# Side-chain changes in a minibinder against a bacterial AIG2 family protein

The starting design is a 79-residue helical minibinder modelled against a bacterial AIG2 family protein. All structures and changes in binding described here are computational predictions rather than experimental observations.

Target sequence: MLHWYFAYGSNLDTGRLEDRVGRRNIEWRLARLDGYRLSFDKPANDGSGYAMVVPEKGHTVHGVLYTLQDHELEKLDKHEGAHKRQYVRRTITVTTHEGDSISAECYFAVSPSSGLRPRRVYLDLIINGAKGHNLSPAYIEWLQSLTAVDD

Starting binder sequence: SKEVEELKSELKSLLKQLEELAKKNGINSEFFENMAKQQGPELKDEKDPEFLRGLISYVKTLLESEERRSKSSGKDPDQ

Modelled complex:
């Protein structure tokens, strides 16, 4: 069965996603998640922050919808630590660039910490993935304005 | 509306449960405490049932995750 998966973090880098699920040339579309804000409050092992989304009215997270098979979502669940409650996957509604509402799988961090910032190499994966998929120029500019913990 | 007030009541209860669970588990709960405090004033004036339902779903997701705790691993998941 095919599912839409909404990516907002380092999986915007297509090669990274492909390596994680074990398939190439995955169909994708531009999308946004309204009513959420991108933050970097999911703790990494080194004390930096990984991407997460948190509800916040008036904000929008831009990203990409990928078509994934059931077993590919299971691989992502394992990678995202769903059985260990690092991220939990839920179905949400996103809006495509064309204005269509699509039900998609999205990962939510469930043990966030305040005040974290991403590593430069991690943040650059997101920025470069956003550029590679031609996400909104204003959103890319905002991402580029963020500081990394090792800047 | 009556639906909006019911949603607000449910959300306030869920946010309180989340704050208490985070404190009980010995986790630094500053993020959740700040979220609960920041949402409180905005919730008083909130009238959009879709936003309220989305936020309720999010908080329920966090509570369910705390109920299903398992051992940690050395992996470093990232989105």
């Amino acid at each position: 069965m095919l599912h839409w998966y909404f990516a907002y973090g380092s999986n915007l880098d297509t090669g990274r996603l492909e390596d994680r699920v074990g398939r190439r040339n995955i169909e994708w579309r531009l999308a946004r998640l309204d009513g959420y804000r991108l933050s970097f409050d999911k703790p990494a092992n080194d004390g930096s922050g990984y991407a997460m989304v948190v509800p916040e009215k008036g904000h929008t997270v831009h990203g990409v919808l990928y078509t994934l098979q059931d077993h590919e979502l299971e691989k992502l669940d394992k990678h995202e630590g769903a059985h260990k409650r690092q991220y939990v996957r839920r179905t949400i509604t996103v809006t495509t660039h064309e204005g269509d509402s699509i039900s998609a799988e999205c990962y939510f961090a469930v043990s966030p910490s305040s005040g974290l910032r991403p590593r430069r190499v991690y943040l650059d994966l997101i920025i470069n993935g956003a550029k590679g998929h031609n996400l909104s120029p204003a959103y890319i500019e905002w991402l580029q304005s963020l500081t990394a913990v090792d800047d | 509306s009556k639906e909006v007030e019911e949603l607000k009541s449910e959300l306030k209860s869920l946010l309180k449960q989340l704050e208490e669970l985070a404190k009980k588990n010995g986790i630094n709960s500053e993020f959740f405490e700040n979220m609960a405090k920041q949402q409180g004033p905005e919730l008083k004036d909130e009238k959009d049932p879709e936003f309220l339902r989305g936020l309720i779903s999010y908080v329920k997701t966090l509570l369910e995750s705390e109920e299903r705790r398992s051992k940690s691993s050395g992996k470093d998941p990232d989105q």

The binder's third helix lies across strands and adjoining loops of the target. Its Phe51, Leu55 and Tyr58 cover the target stretch from Val54 to Lys57, with Tyr58 also reaching target Phe108. Further along, binder Leu62 and Ser65 meet target Val110, and Glu64 pairs with target Arg90. From the second helix, Phe31 and Phe32 rest against target Pro112. The loop residue Glu46 forms a salt bridge with target Lys57, and the binder's C-terminal tail makes additional, largely polar contacts.

Each variant is built on the current lead, initially the starting design, and compared with it. Mutations always refer to the binder, and target residues are labelled as such.

## Variant 1

Changing leucine 62 to phenylalanine, glutamate 64 to aspartate and serine 70 to tyrosine is disfavored by the calculation. All three lie in the third helix. Phe62 still meets target Val110, Asp64 keeps the salt bridge to target Arg90, and Tyr70 gains contact with target Lys84. However, Tyr58 loses target Val54 and hydrogen bonds near the tail disappear, suggesting that the new side chains disturb the fit elsewhere.

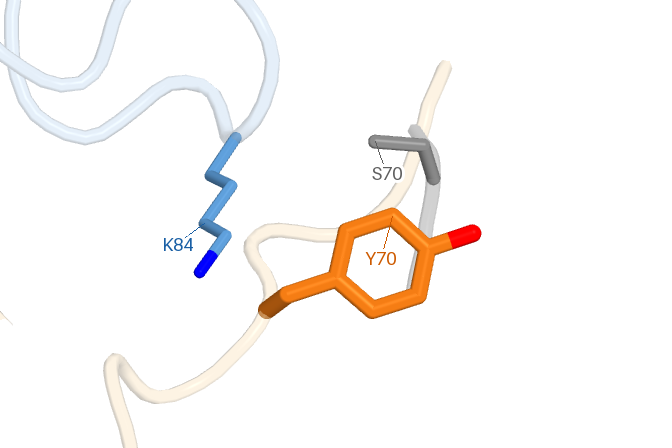
Serine 70 to tyrosine near target Lys84, with the old binder laid onto the new pose, the old side chain in gray, the new one in orange and target residues in blue. Here and below, any dashes link polar atoms that lie close in one sampled model; the text goes by what most predictions agree on, which may be fewer bonds.

## Variant 2

The calculation disfavors phenylalanine 51 to alanine, lysine 71 to arginine and aspartate 76 to glutamate together. No reliable binding arrangement emerges, so new contacts cannot be assessed. Phe51 had covered target Glu56 and Lys57, Asp76 had hydrogen-bonded to target Asn45 and Tyr50, and Lys71 had no stable partner. Removing the ring or lengthening the acid could each be responsible.

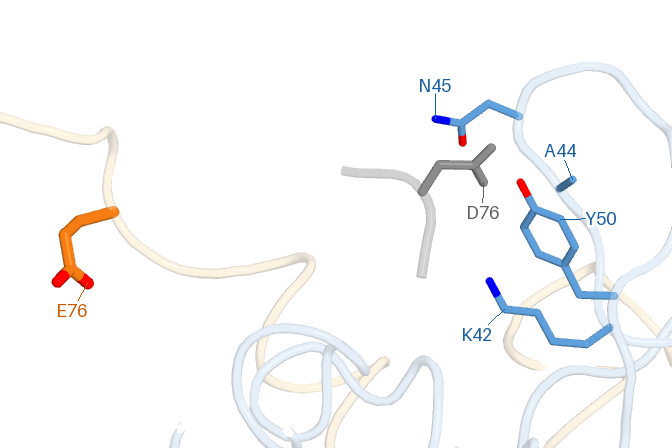
Aspartate 76 to glutamate, laid onto the earlier pose, with target Lys42, Ala44, Asn45 and Tyr50.

## Variant 3

Glycine 54 to isoleucine with arginine 68 to glutamate, both in the third helix, is strongly favored. Where glycine only grazed target Tyr36, Ile54 sits against both that ring and target Pro55, plausibly filling a nonpolar gap. Glu68 has no stable contact here, but replaces a positive charge near target Arg85. As the binder shifts, Phe51 gains target Pro55, and Thr61 gains target Phe108 while losing its hydrogen bond to target Arg90. Both mutations are carried forward in the new lead, and their contributions cannot be separated.

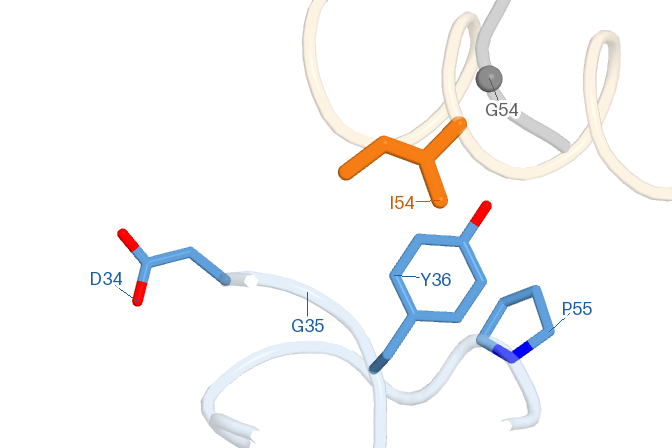
Glycine 54 to isoleucine beside target Asp34, Gly35, Tyr36 and Pro55.

## Variant 4

Phenylalanine 31 to tyrosine, methionine 35 to leucine and phenylalanine 51 to alanine give a disfavored variant. Tyr31 retains the target loop from Pro112 to Ser114 but loses target Asp41, and position 35 has no stable contact either way. Ala51 gives up the ring's contacts with target Pro55, Glu56 and Lys57, the likeliest cost. The binder also moves, separating Thr61 from target Phe108.

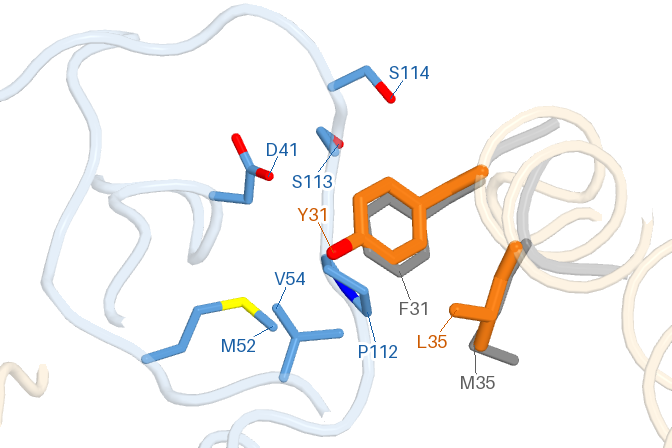
Phenylalanine 31 to tyrosine and methionine 35 to leucine, with target Asp41, Met52, Val54 and Pro112 to Ser114.

## Variant 5

With phenylalanine 31 to tyrosine and serine 65 to alanine, predicted binding is essentially unchanged, and the current lead stays. Tyr31 again lies along target Pro112 to Ser114, and Ala65 meets target Val110 as serine did. These contacts seem to tolerate a hydroxyl added at position 31 and removed at position 65.

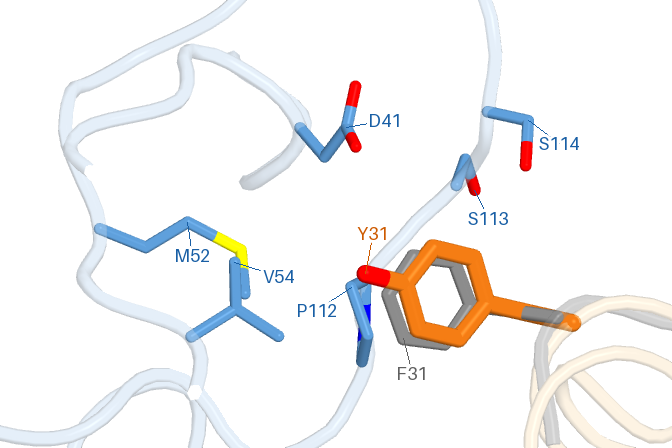
Phenylalanine 31 to tyrosine, with target Asp41, Met52, Val54 and Pro112 to Ser114.

## Variant 6

The combination of aspartate 48 to lysine, phenylalanine 51 to alanine and arginine 69 to lysine is disfavored. Ala51 reaches only target Lys57, losing target Pro55 and Glu56. Lys48 brings like charge to a loop position that had brushed target Lys57, and Lys69 largely withdraws from target Arg85. In the shifted complex, Tyr58 and Thr61 also lose contacts. Loss of the Phe51 ring is a recurring suspect, although it is never tested alone.

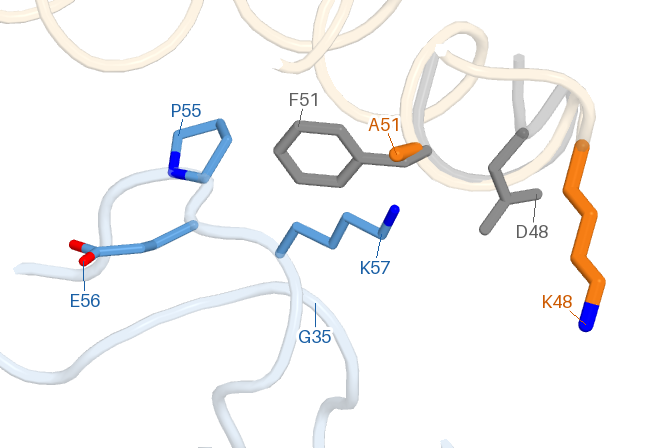
Phenylalanine 51 to alanine and aspartate 48 to lysine, with target Gly35, Pro55, Glu56 and Lys57.

## Variant 7

Phenylalanine 31 to methionine, leucine 55 to glutamate and threonine 61 to serine are strongly disfavored as a set. The model cannot place this binder with confidence. Previously, Phe31 lay against the target's Pro112 loop, Leu55 against target Pro55, and Thr61 against target Arg90 and Phe108. Losing a ring and a methyl group, while adding an acid near target Glu56, may weaken several areas at once.

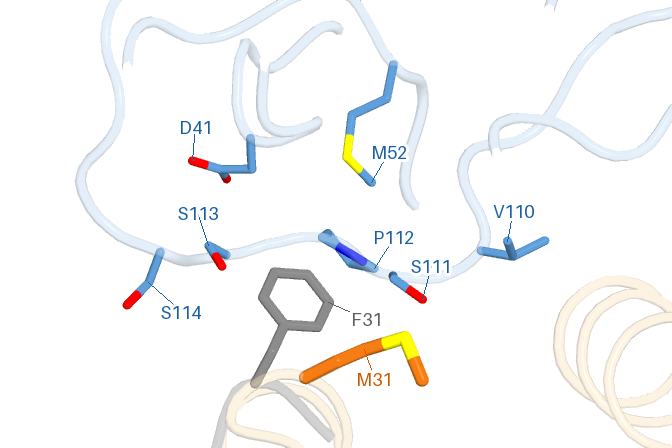
Phenylalanine 31 to methionine, with target Asp41, Met52 and Val110 to Ser114.

## Variant 8

The calculation favors phenylalanine 31 to tyrosine, leucine 55 to lysine and threonine 61 to isoleucine, making this variant the current lead. The binder shifts, with Tyr31 holding target Pro112 and Ser113 and Lys55 only skimming target Pro55. Ile61 keeps threonine's partners, target Arg90 and Phe108, but offers more hydrocarbon to the arginine stem and aromatic ring. That is a plausible source of the gain, though Lys55 might also suit nearby target Glu56. Tyr31 brought no evident benefit in variant 5.

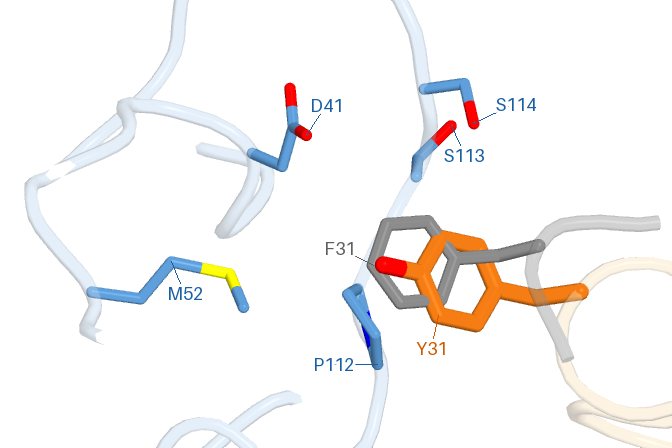
Phenylalanine 31 to tyrosine, with target Asp41, Met52 and Pro112 to Ser114.

## Variant 9

Isoleucine 27 to valine with glutamine 39 to serine makes no appreciable difference to the calculation. The loop residue Ile27 had only fleeting contact with target Ser111, which valine lacks. Position 39, in the second helix, has no stable partner in either form. Both appear peripheral, and neither mutation is kept.

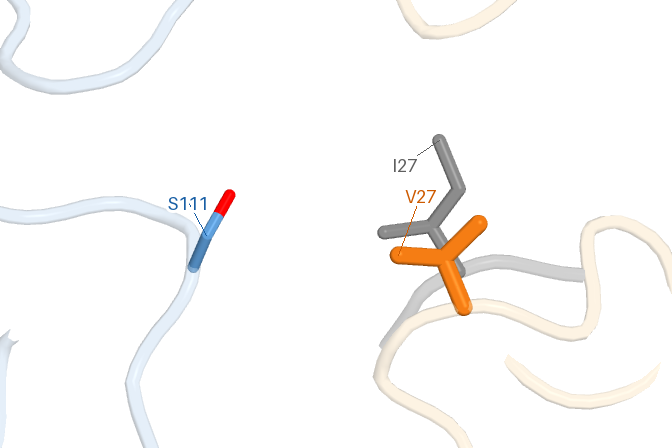
Isoleucine 27 to valine near target Ser111.

## Variant 10

Changing isoleucine 54 to proline, leucine 62 to phenylalanine and arginine 69 to glutamine is heavily disfavored. Pro54 keeps target Tyr36 but loses target Pro55, and it may distort the third helix because proline lacks a backbone hydrogen-bond donor. Neighboring Phe51 loses target Pro55 and Glu56. Phe62 scarcely reaches target Val110, and Gln69 lacks arginine's hydrogen bond to target Ser111. A new salt bridge from Glu66 to target Arg85 does not compensate.

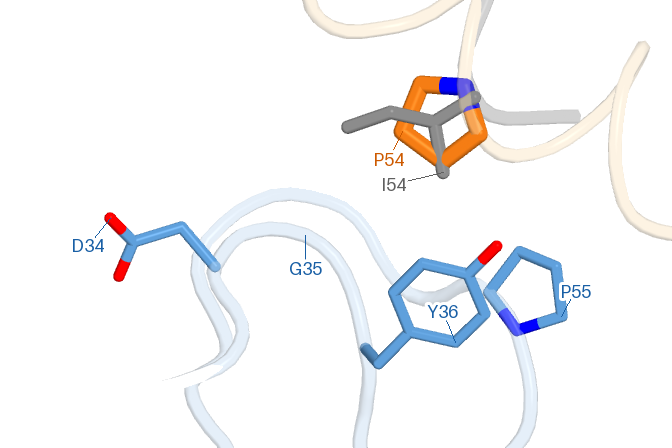
Isoleucine 54 to proline beside target Asp34, Gly35, Tyr36 and Pro55.

## Variant 11

Tyrosine 58 to serine together with isoleucine 61 to valine is also strongly disfavored. No dependable model of the complex results. Tyr58 had spanned target Val54, Pro55 and Phe108, with Ile61 against target Phe108 and Arg90. Shrinking both probably hollows out the center of the interface, and the tyrosine ring is much the larger loss of surface.

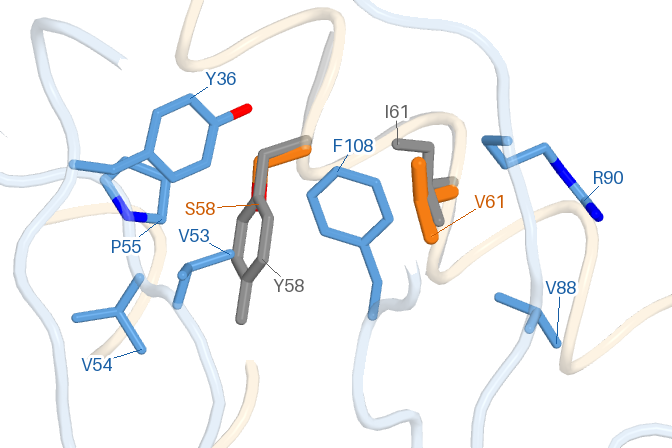
Tyrosine 58 to serine and isoleucine 61 to valine, with target residues including Val54, Pro55, Arg90 and Phe108.

## Variant 12

The calculation disfavors aspartate 48 to leucine with glutamate 66 to alanine. The two acids made only marginal contacts, with target Lys57 and Val110 respectively, and their replacements make no stable ones. The cost may be indirect: Glu46 loses its close contact with target Lys57, and Asn28 loses its hydrogen bond to the backbone of target Val110.

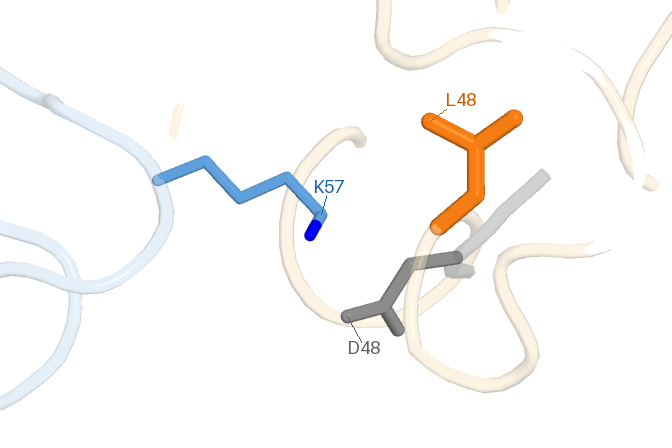
Aspartate 48 to leucine near target Lys57.

## Variant 13

Glutamate 46 to tryptophan, leucine 62 to phenylalanine and serine 65 to tyrosine yield a disfavored variant. The new helix rings touch more of the target: Phe62 spans target Phe108 to Val110, and Tyr65 reaches target Arg85, Val88 and Val110. Yet the binder shifts and Asn28 loses its hold. Trp46 also gives up the salt bridge to target Lys57, although Asp48 forms one instead. The extra bulk may displace good contacts as it makes new ones.

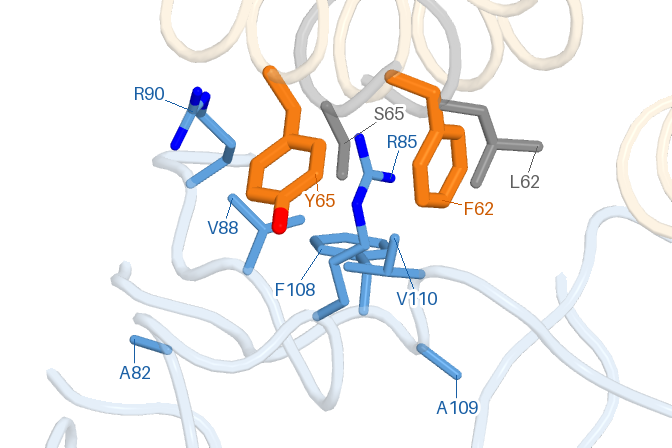
Serine 65 to tyrosine and leucine 62 to phenylalanine, with target residues including Arg85, Val88 and Phe108 to Val110.

## Variant 14

Glutamine 38 to lysine, glycine 40 to isoleucine and lysine 47 to glutamate are favored and pass into the current lead. None has a stable target contact before or after, so the contacts do not explain the gain. Replacing glycine might steady the second helix, and an acid at loop position 47 might suit the surroundings of target Lys57, but both ideas are conjecture.

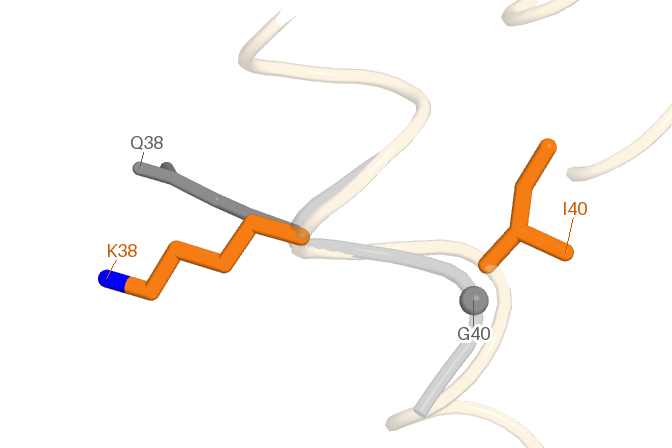
Glutamine 38 to lysine and glycine 40 to isoleucine, with no target residue near enough to be drawn.

## Variant 15

The calculation is indifferent to serine 57 to glutamate combined with serine 65 to alanine, and the current lead is retained. Glu57 extends from the third helix to make only glancing contact with target Tyr36, Thr91 and Ile92. Ala65 preserves the contact with target Val110, again suggesting that the serine hydroxyl is dispensable.

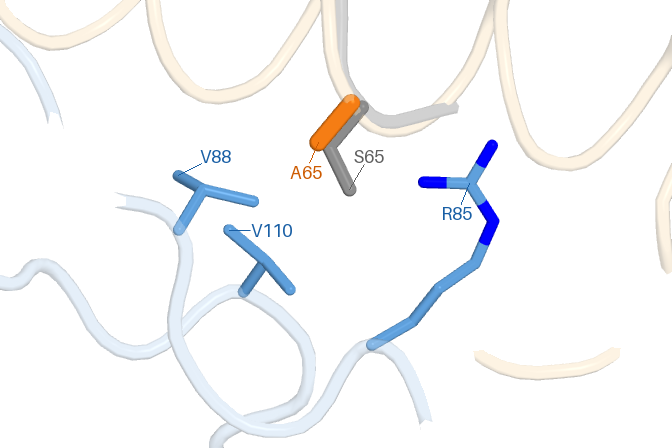
Serine 65 to alanine, with target Arg85, Val88 and Val110.

## Variant 16

Phenylalanine 51 to asparagine, isoleucine 54 to leucine and tyrosine 58 to histidine are disfavored by a wide margin. The binder shifts, and each position keeps only part of its footprint: Asn51 retains target Lys57, Leu54 target Tyr36, and His58 target Pro55. Smaller polar groups and a differently branched aliphatic side chain apparently dismantle the nonpolar cluster around target Pro55. A new salt bridge between Lys38 and target Glu56 is insufficient to offset this.

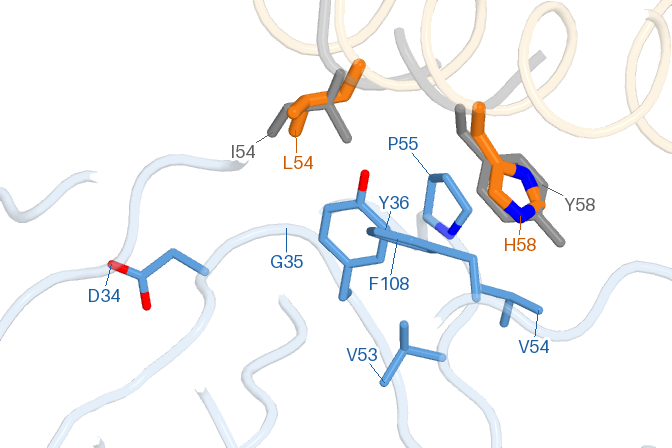
Tyrosine 58 to histidine and isoleucine 54 to leucine, with target residues including Tyr36, Val54, Pro55 and Phe108.

## Variant 17

Lysine 55 to alanine with glutamate 64 to aspartate is disfavored by the calculation. Ala55, like lysine, only brushes target Pro55, while the shorter Asp64 loses the salt bridge to target Arg90. Ile54 also loses target Pro55, and Asn28 its hydrogen bond to target Val110. Because aspartate preserved the salt bridge in variant 1, limited reach is at most a partial explanation.

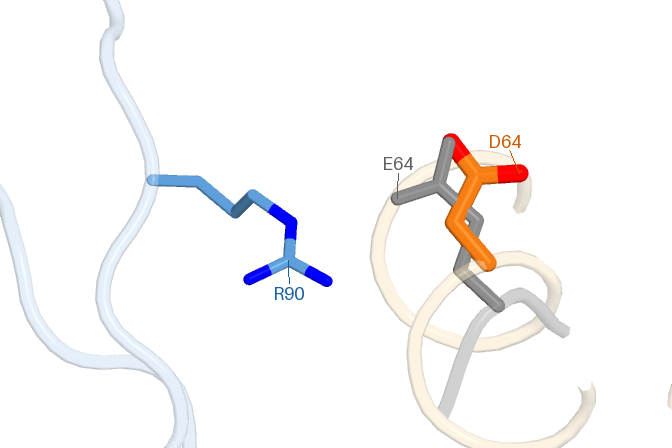
Glutamate 64 to aspartate beside target Arg90.

## Variant 18

Lysine 55 to alanine and glutamate 64 to aspartate, now joined by lysine 71 to arginine, are again disfavored. Position 71 remains without a stable partner, and Ala55 still grazes target Pro55. This time both Asp64 and Glu68 pair with target Arg90, so a missing salt bridge cannot be the common cause. The two variants instead share the loss of the Asn28 hydrogen bond and of the positive charge at position 55, along with aspartate's poorer helix propensity.

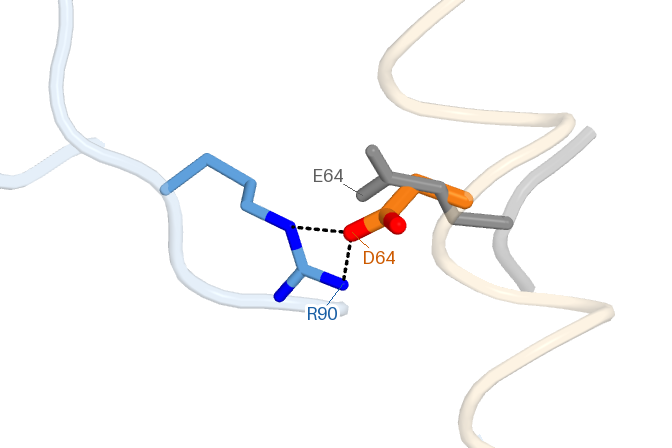
Glutamate 64 to aspartate, shown with target Arg90.

## Variant 19

The calculation disfavors glutamate 46 to aspartate, phenylalanine 51 to tyrosine and glutamate 66 to tryptophan. Tyr51 keeps the ring's contacts and adds hydrogen bonds to the backbone of target Glu56 and Lys57. Trp66 bonds to the backbone of target Val110, but Asn28 loses its own bond there. The shorter Asp46 no longer engages target Lys57, a loss that may outweigh the added hydrogen bonds.

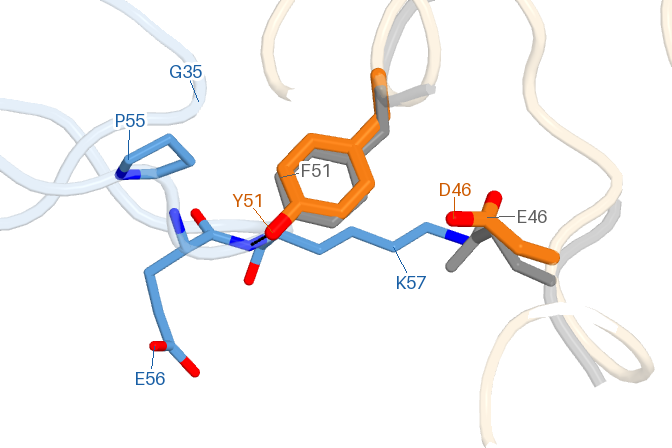
Phenylalanine 51 to tyrosine and glutamate 46 to aspartate, with target Gly35, Pro55, Glu56 and Lys57.

## The final design

The best design overall is variant 14, which the calculation strongly favors over the start and models with a confident interface. It carries Ile54 and Glu68 from variant 3, Tyr31, Lys55 and Ile61 from variant 8, and Lys38, Ile40 and Glu47 from variant 14. In its model, Glu68 forms a salt bridge with target Arg85, and the tail is no longer among the stable contacts.

Final binder sequence: SKEVEELKSELKSLLKQLEELAKKNGINSEYFENMAKKQIPELKDEEDPEFLRIKISYVKILLESEEERSKSSGKDPDQ

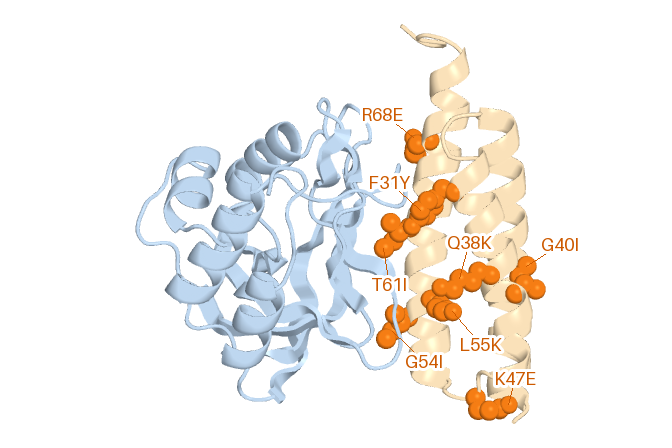
The whole final complex, with the target in pale blue, the binder in pale orange and side chains that differ from the start as orange spheres.

## What this target wants from a binder

The predictions favor a nonpolar stripe on an intact third helix. Aromatic rings at binder positions 51 and 58 and isoleucine at 54 surround target Pro55 and extend to target Tyr36, Val54 and Phe108. Isoleucine at 61 suits target Phe108 and Arg90, while leucine at 62 and a small residue at 65 suit target Val110. Aromatic residues at binder positions 31 and 32 cover target Pro112.

Around this core, the favored designs place glutamates at binder positions 46, 64 and 68, facing target Lys57, Arg90 and Arg85. They also keep Lys55, Asp48, and the hydrogen bonds from Asn28 and Arg69 to target Val110 and Ser111.

The calculation disfavors variants that shrink the central side chains, put proline at 54, add rings at 62 or 65, or shorten the glutamates at 46 and 64, even when new contacts appear. Because every variant combines mutations, these preferences are better supported as a pattern than at any single position.